# A minibinder for the AP complex sigma subunit

The starting design is a 67-residue minibinder that lays two helices against its target, the AP complex subunit sigma from Amniota. All structures and outcomes here come from computational prediction, and none is measured in an experiment.

Target sequence: MIHFILLFSRQGKLRLQKWYTTLSDKERKKITREIVQIILSRGQRTSSFVDWKELKLVYKRYASLYFCCAVENQDNELLTLEIVHRYVEMLDKYFGNVCELDIIFNFEKAYFILDEFIIGGEIQETSKKSAVKAIEDSDMLQETMEEYMNKPTF

Starting design: SEAKRRYDIELAEQQQRPADAKRRTSDPREIRRVENEVYEAYNEVFEAYRPSFEREIEQRAGRRHHQ

Backbone model:
């Protein structure tokens, strides 16, 4: 089970957070500060995996953004890392070389895309195919019916 | 939502500042100073609005399942 997901900048600015366990805002802020500090203090040659309390942190840097996923020790960390990679690929598809400003300007889309990979803290085995399809369907639904045949630029 | 609309307006106001600075000057130090100020303003606006956005997203997720 995934406990939480954090997306933050190289400067430690939180850009997205998702919590699948019940915690107070004070606890979430404390954890966020601690995780960001741990990850940002690590060198570029370190592994994508860190033991933290009773959890395992799976993280990767993509350009100006860090993606961190906290999972239970029995969870498949390599599968978790693959889901992280797929999420970032989808962000890149939408934004073109995704950066932290893309998340700031479009945070709702970033949350929507994430929720297609992870439901209730569980990674879906077919989630990458489902996420691609759901995002494509969502784009179609955002267009008006009168614009359907013409495919306007917005 | 009203919060989203106001957020977009506040970001757009900041987003215009680098272009305005480039029309006034060609000094790269002044342009970089304005860009840094805009980046910090984005951070301030984002942090001011983020809690209300997160609540709205959670509320939508909870309400959608009953439909």
């Amino acid at each position: 089970m995934i406990h939480f997901i954090l997306l933050f900048s190289r400067q430690g600015k939180l850009r997205l957070q998702k919590w699948y366990t019940t915690l107070s805002d004070k606890e979430r802020k404390k954890i966020t500060r601690e995780i960001v500090q741990i990850i940002l203090s690590r060198g570029q040659r370190t592994s994508s995996f860190v033991d933290w309390k009773e959890l395992k942190l799976v993280y990767k840097r993509y350009a100006s953004l860090y993606f961190c996923c906290a999972v239970e020790n029995q969870d498949n960390e390599l599968l978790t890392l693959e889901i992280v990679h797929r999420y970032v690929e989808m962000l890149d598809k939408y934004f073109g070389n995704v950066c932290e400003l893309d998340i700031i300007f479009n945070f709702e889309k970033a949350y929507f895309i994430l929720d297609e990979f992870i439901i209730g803290g569980e990674i879906q085995e077919t989630s990458k195919k489902s996420a691609v399809k759901a995002i494509e369907d969502s784009d179609m639904l955002q267009e008006t019916m009168e614009e359907y045949m013409n495919k306007p630029t917005f | 939502s009203e919060a989203k609309r106001r957020y977009d307006i506040e970001l757009a106001e900041q987003q215009q500042r680098p272009a305005d600075a480039k029309r006034r000057t060609s000094d790269p130090r002044e342009i970089r100073r304005v860009e840094n100020e805009v980046y910090e303003a984005y951070n301030e606006v984002f942090e001011a609005y983020r809690p209300s956005f997160e609540r709205e997203i959670e509320q939508r997720a909870g309400r959608r399942h009953h439909q």

The binder's first helix sets Tyr7, Leu11 and Gln15 against target Ile104 and Phe105. Its second helix runs from Tyr39, beside target Glu100 and Leu101, past Phe46 and Phe53 to Glu58, which pairs with target Arg28. Each trial makes replacements in the working design, meaning the best binder so far.

Trial 1. Problem: What does p.Asn43Leu/p.Glu54Asp/p.Ile57Leu do in the second helix? Solution: It is predicted to destabilize the complex severely, leaving no reliable pose. Leucine cannot keep Asn43's hydrogen bond to target Arg15, aspartate may fall short of target Gln17, and Leu57 reshapes a side chain that lay against target Phe107 and Tyr111. Any of these could contribute.

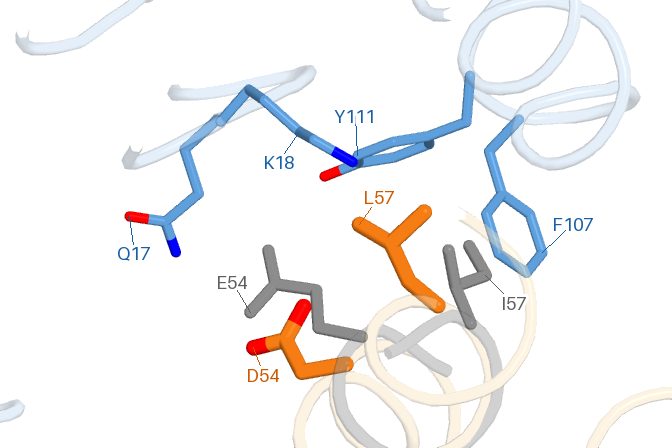
Binder p.Ile57Leu/p.Glu54Asp is overlaid on the earlier pose, with old side chains gray, new ones orange, and target Gln17, Phe107 and Tyr111 blue. Here and below, any dashes link polar atoms that lie close in one sampled model; the text follows the consensus of the predictions, so the two can differ.

Trial 2. Problem: How does p.Tyr7Leu/p.Gln15Met/p.Glu54Gln fare? Solution: It is far inferior by the score, and its placement is uncertain. Leucine lacks the hydroxyl through which Tyr7 bonds to the backbone of target Ile104. The partners of target Phe105 and Gln17 change too, so no single cause emerges.

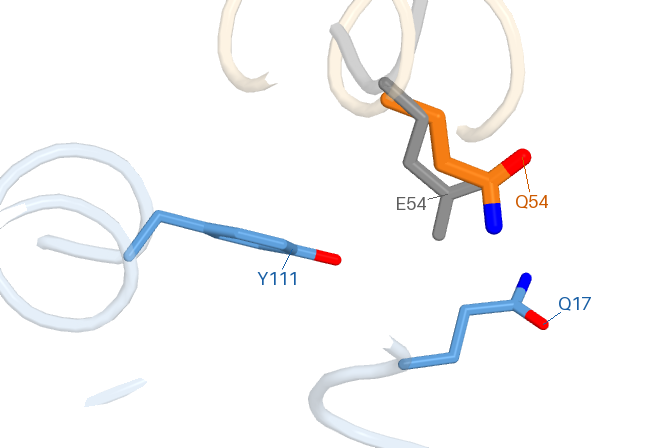
Binder p.Glu54Gln is overlaid on the earlier pose near target Gln17 and Tyr111.

Trial 3. Problem: What follows from the smaller side chains of p.Phe53Ile/p.Glu54Gly/p.Glu58Ser? Solution: The predicted effect is strongly negative, with no dependable pose. The original residues meet target Phe107, Gln17 and Arg28, respectively. Shrinking them plausibly weakens both nonpolar and polar contact, and glycine may also loosen the helix.

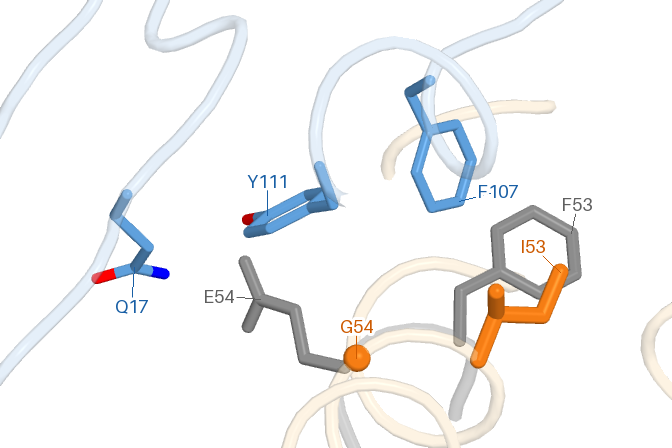
Binder p.Glu54Gly/p.Phe53Ile appears with target Gln17, Phe107 and Tyr111.

Trial 4. Problem: What happens with p.Ala61Glu, near the end of the second helix? Solution: The modelled interface improves, and this becomes the working design. Alanine has no lasting partner, whereas glutamate forms a salt bridge with target Lys18. That attraction apparently outweighs the nearby negative charge of target Asp115 and the loss of binder Ile57's contact with target Phe107.

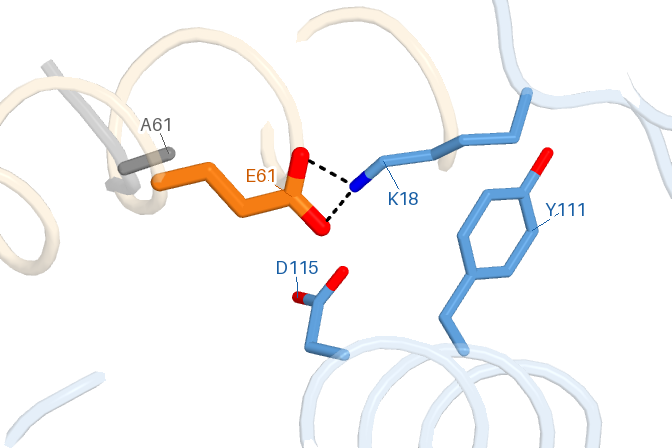
Binder p.Ala61Glu appears with target Lys18, Tyr111 and Asp115.

Trial 5. Problem: Where does p.Leu11Val/p.Glu47Gln/p.Glu54Ser lead? Solution: The variant is predicted to bind much worse and cannot be placed reliably. Shorter side chains may miss target Ile104 and Phe105 from position 11, and target Gln17 and Tyr111 from position 54. Binder Glu47 only grazes the target beforehand, though its charge could still matter.

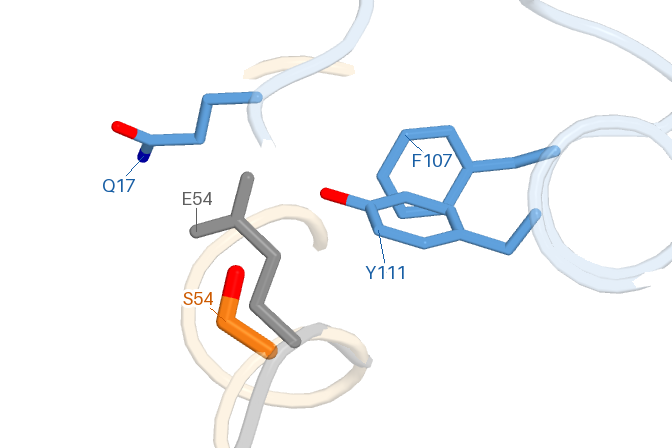
Binder p.Glu54Ser is overlaid on the earlier pose near target Gln17, Phe107 and Tyr111.

Trial 6. Problem: What should we expect of p.Leu11Arg/p.Pro18Leu/p.Tyr39Ile? Solution: It is predicted to stabilize the complex, and all three replacements are kept. Arg11 gives up leucine's contact with target Ile104 but lies along target Phe105 and bonds to its backbone. Ile39 trades a hydrogen bond to target Glu100 for added nonpolar contact with target Ile104, while Leu18 brushes target Leu101. The binder also shifts, pairing its Lys4 with target Glu108, so credit belongs to the combination.

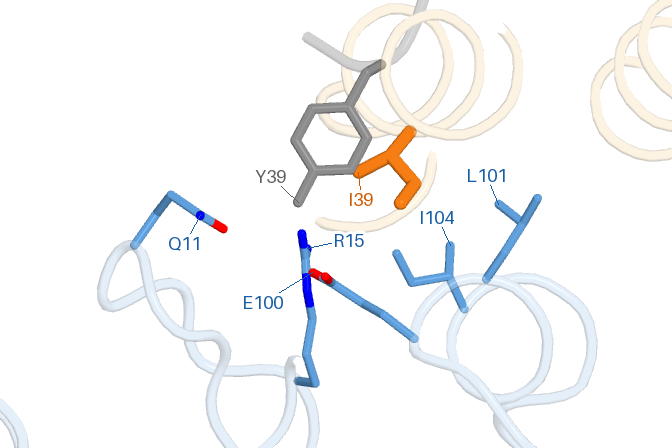
Binder p.Tyr39Ile appears with target Glu100, Leu101 and Ile104.

Trial 7. Problem: How does p.Arg11Ile/p.Asn43Ile/p.Glu61Trp compare? Solution: By the score it is greatly inferior, and no trustworthy pose results. The new side chains cannot reproduce the hydrogen bonds to target Phe105 and Arg15 or the salt bridge to target Lys18. Hydrophobic bulk seems a poor substitute for this set of polar links.

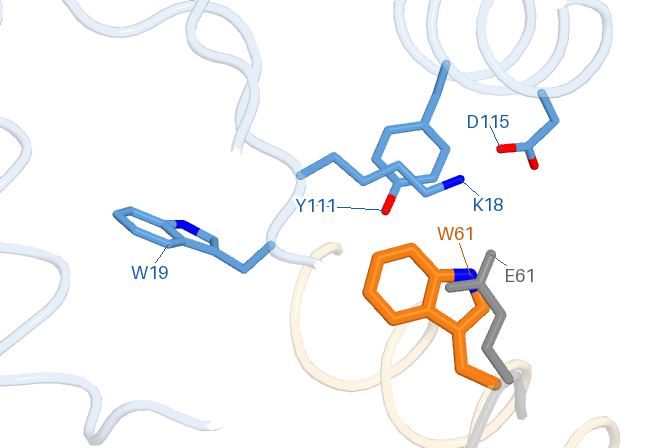
Binder p.Glu61Trp is overlaid on the earlier pose near target Lys18, Trp19 and Asp115.

Trial 8. Problem: What comes of p.Tyr7Phe/p.Arg50Phe/p.Glu58Ala? Solution: The modelled interface deteriorates sharply, leaving the pose unresolved. Phe7 lacks the hydroxyl that meets the target backbone, and Ala58 cannot pair with target Arg28. A rigid ring also replaces flexible Arg50 beside target Leu14, Arg15 and Phe107. Their separate costs are unknown.

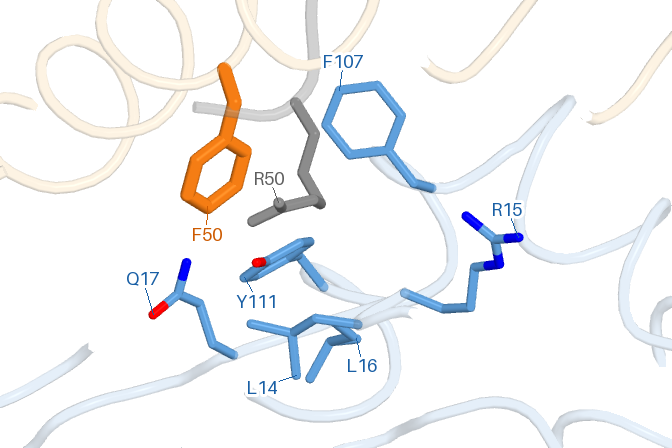
Binder p.Arg50Phe appears with target Leu14, Arg15 and Phe107.

Trial 9. Problem: And what of p.Tyr7Phe/p.Ile39Met/p.Phe46Arg? Solution: Much worse binding is predicted, without a credible pose. Binder Phe46 normally nestles among target Arg15, Ile104 and Phe107, where arginine would bring charge to nonpolar surfaces and approach another positive residue. That is a plausible penalty, but the other replacements prevent a firm attribution.

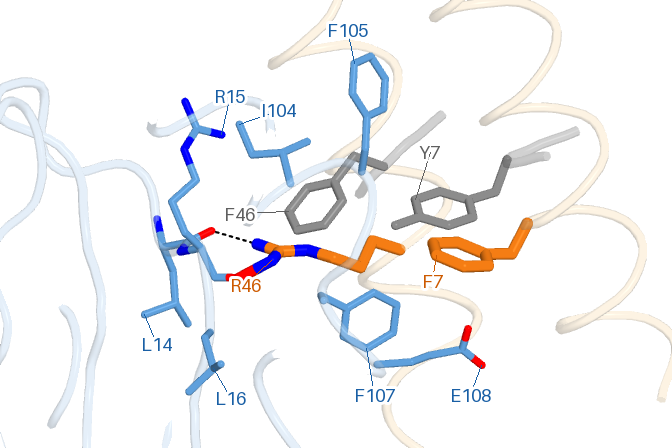
Binder p.Phe46Arg/p.Tyr7Phe appears with target Arg15, Ile104, Phe105 and Phe107.

Trial 10. Problem: What does p.Phe53Arg do alone? Solution: Its predicted effect is heavily negative. Arginine stays against target Phe107 and gains a salt bridge with target Glu108, but loses the ring's contacts with target Tyr111 and Phe112. Binder Lys4 meanwhile loses its own bridge to that glutamate. The new charge pair apparently cannot repay the loss of aromatic packing.

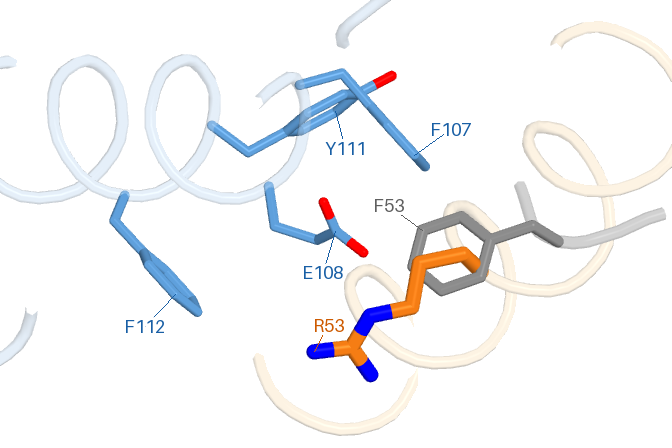
Binder p.Phe53Arg appears with target Phe107, Glu108, Tyr111 and Phe112.

Trial 11. Problem: Which way does p.Arg11Lys/p.Ile39Ala/p.Glu58Phe move the design? Solution: It is predicted to bind worse. Lys11 preserves arginine's contacts, but Ala39 only skims target Leu101 and Ile104, and Phe58 forfeits the salt bridge to target Arg28. The latter two changes are the likelier causes.

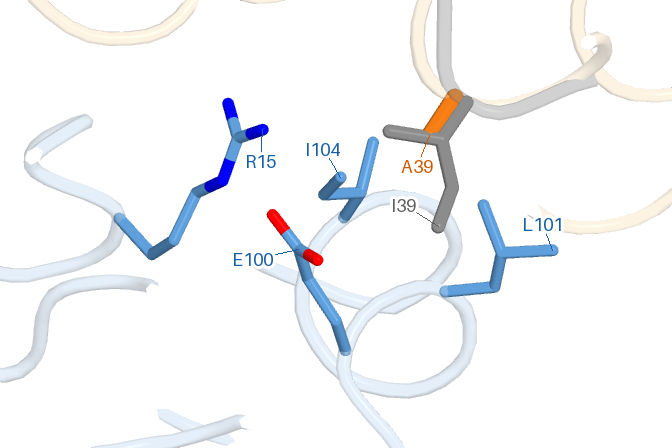
Binder p.Ile39Ala appears with target Glu100, Leu101 and Ile104.

Trial 12. Problem: What results from p.Tyr42Trp/p.Arg50Glu/p.Glu61Arg? Solution: The modelled interface deteriorates greatly. Trp42 retains target Ile104 and Phe105, Glu50 leaves target Leu14 and Arg15 for Gln17, and Arg61 pairs with target Asp115 while approaching the like charge of target Lys18. Losses elsewhere may matter: binder Phe46 leaves target Ile104, and binder Glu54 loses its bond to the backbone of target Gln17.

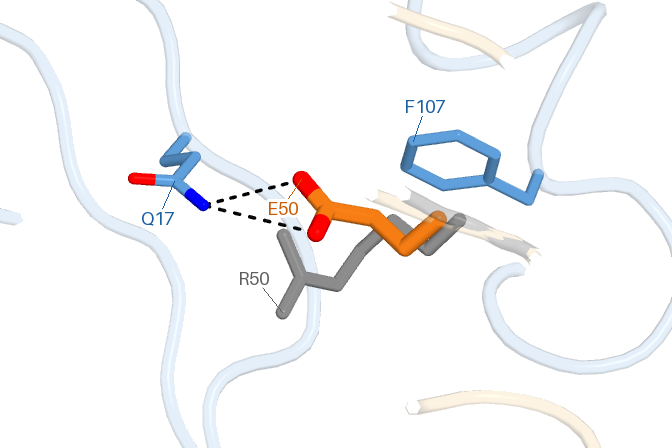
Binder p.Arg50Glu appears near target Gln17 and Phe107, with the old binder overlaid on the new pose.

Trial 13. Problem: How does the complex respond to p.Tyr7Ala/p.Ile39Trp/p.Arg50Thr? Solution: Strong destabilization is predicted, and the binder has no convincing placement. Tryptophan may crowd the site by target Leu101 and Ile104, while Ala7 and Thr50 have less reach than their predecessors. Without a pose, these remain conjectures.

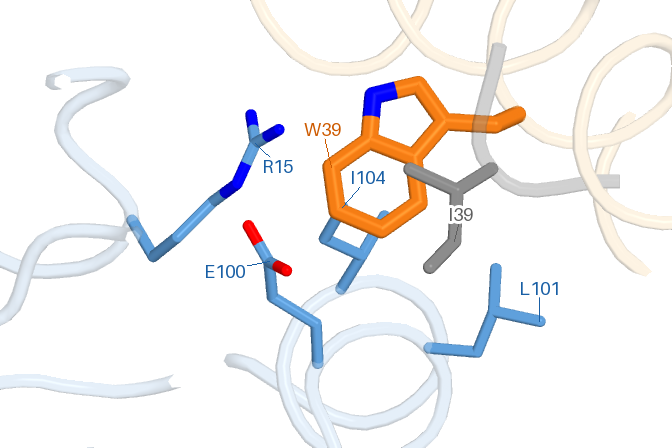
Binder p.Ile39Trp appears with target Glu100, Leu101 and Ile104.

Trial 14. Problem: What is the effect of p.Tyr7Val/p.Tyr42Leu/p.Pro51Glu? Solution: The predicted effect is positive, giving a new working design. Glu51 reaches target Lys29 with a salt bridge where proline had no partner, and removing proline may favor the helix. Leu42 retains target Ile104 and Phe105. Val7 loses tyrosine's bonds to the target backbone, but binder Arg11 now bonds to the backbone of target Ile104 and pairs with target Glu108. The combination prevails even though binder Glu61 loses its salt bridge.

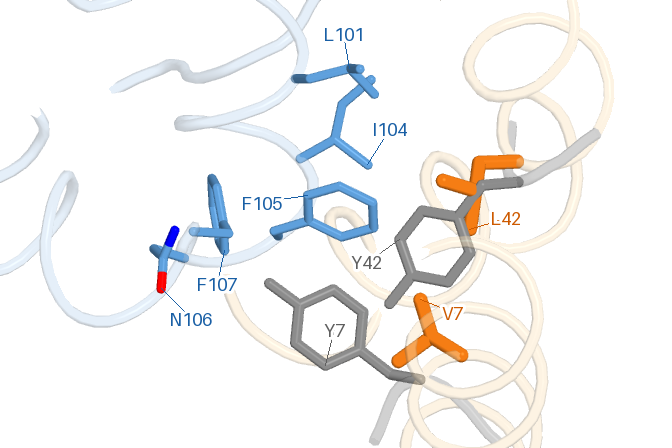
Binder p.Tyr7Val/p.Tyr42Leu appears with target Ile104, Phe105, Asn106 and Phe107.

Trial 15. Problem: What if p.Val7Tyr puts tyrosine back? Solution: Predicted binding is essentially unchanged, so valine stays. Tyrosine bonds to the backbone of target Ile104 and Phe105, while binder Arg11 loses its links to target Ile104 and Glu108. The two binder residues may offer alternative ways of holding the same region.

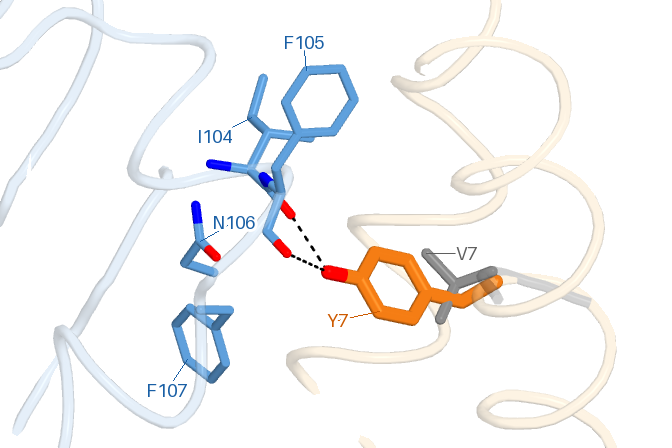
Binder p.Val7Tyr appears with target Ile104, Phe105, Asn106 and Phe107.

Trial 16. Problem: How does p.Gln15Ser/p.Leu18Gly/p.Leu42Val perform? Solution: It proves far inferior by the score. Ser15 scarcely reaches target Phe105, Gly18 loses a light contact with target Leu101, and Val42 no longer meets target Ile104. The pose moves, and binder Arg11 loses its hydrogen bond and salt bridge. Together, the smaller residues probably cover this hydrophobic patch too thinly.

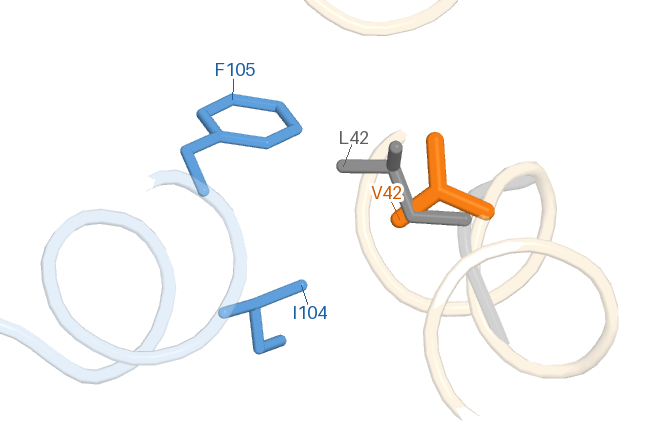
Binder p.Leu42Val appears near target Ile104 and Phe105, with the old binder overlaid on the new pose.

Trial 17. Problem: What do we get from p.Glu54Gln/p.Arg63Thr/p.Arg64Tyr? Solution: The predicted effect is roughly neutral, and the working design stands. Gln54 still rests against target Gln17 but drops the hydrogen bonds to it and the contact with target Phe107, suggesting these are dispensable here. Binder loop positions 63 and 64 have no persistent partner before or after.

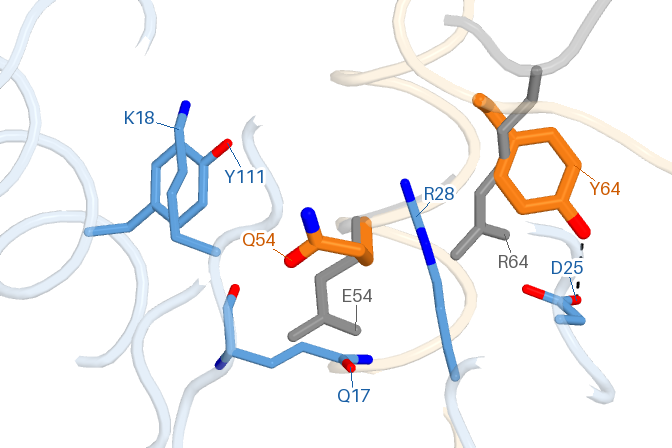
Binder p.Glu54Gln/p.Arg64Tyr appears with target Gln17, Lys18 and Arg28, with the old binder overlaid on the new pose.

Trial 18. Problem: What does p.Arg11Leu/p.Gln15Met/p.Ile39His bring? Solution: It is predicted to destabilize the complex greatly. Leu11 keeps contact with target Phe105 but cannot make arginine's polar links, and Met15 and His39 both disengage. Binder Glu35 and Val38 also leave target Leu101, and binder Leu42 leaves target Ile104, suggesting that this whole end loosens.

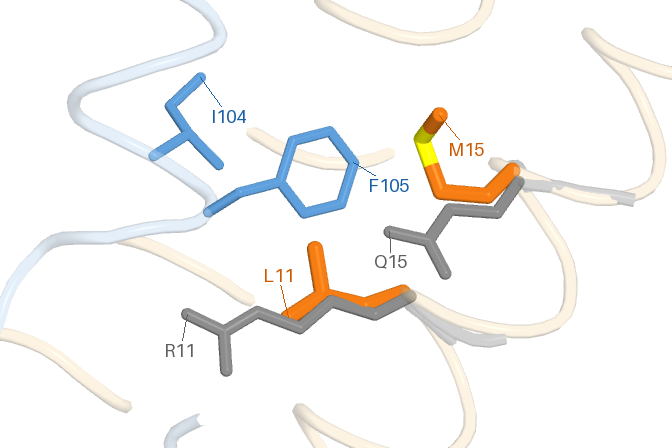
Binder p.Arg11Leu/p.Gln15Met appears near target Ile104 and Phe105, with the old binder overlaid on the new pose.

The best design overall comes from trial 14 and carries p.Tyr7Val/p.Leu11Arg/p.Pro18Leu/p.Tyr39Ile/p.Tyr42Leu/p.Pro51Glu/p.Ala61Glu. It is far superior to the start by the score, and its interface is modelled with confidence.

Final design: SEAKRRVDIERAEQQQRLADAKRRTSDPREIRRVENEVIEALNEVFEAYRESFEREIEQREGRRHHQ

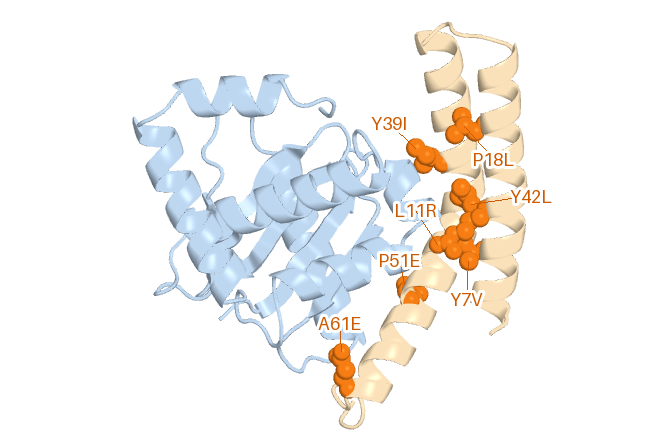
The final complex shows the target in pale blue and the binder in pale orange, with side chains that differ from the start as orange spheres.

What, then, does this target want? The predictions favor a hydrophobic face on the binder's second helix. Aliphatic Ile39 and Leu42 cover the patch formed by target Leu101, Ile104 and Phe105, while Phe46, Phe53 and Ile57 extend the cover across target Phe107, Tyr111 and Phe112. The preference for phenylalanine over arginine at binder position 53 is tested alone, whereas most others are inferred from combinations.

Around that core, the predictions favor matched polar partners: binder Arg11 with target Glu108 and the nearby backbone, binder Asn43 with target Arg15, and binder Glu51 and Glu58 with target Lys29 and Arg28. The long side chains of binder Gln15 and Arg50 add contact with target Phe105 and Phe107, respectively. Binder Glu61 helps when introduced, although its bridge to target Lys18 is absent from the final model. In the final setting, binder position 7 accepts valine or tyrosine, and position 54 appears to accept glutamine.

The predictions disfavor putting charge in the aromatic core, shrinking several packing residues together, and stripping away several polar partners at once. A new salt bridge is best judged alongside the contacts it displaces.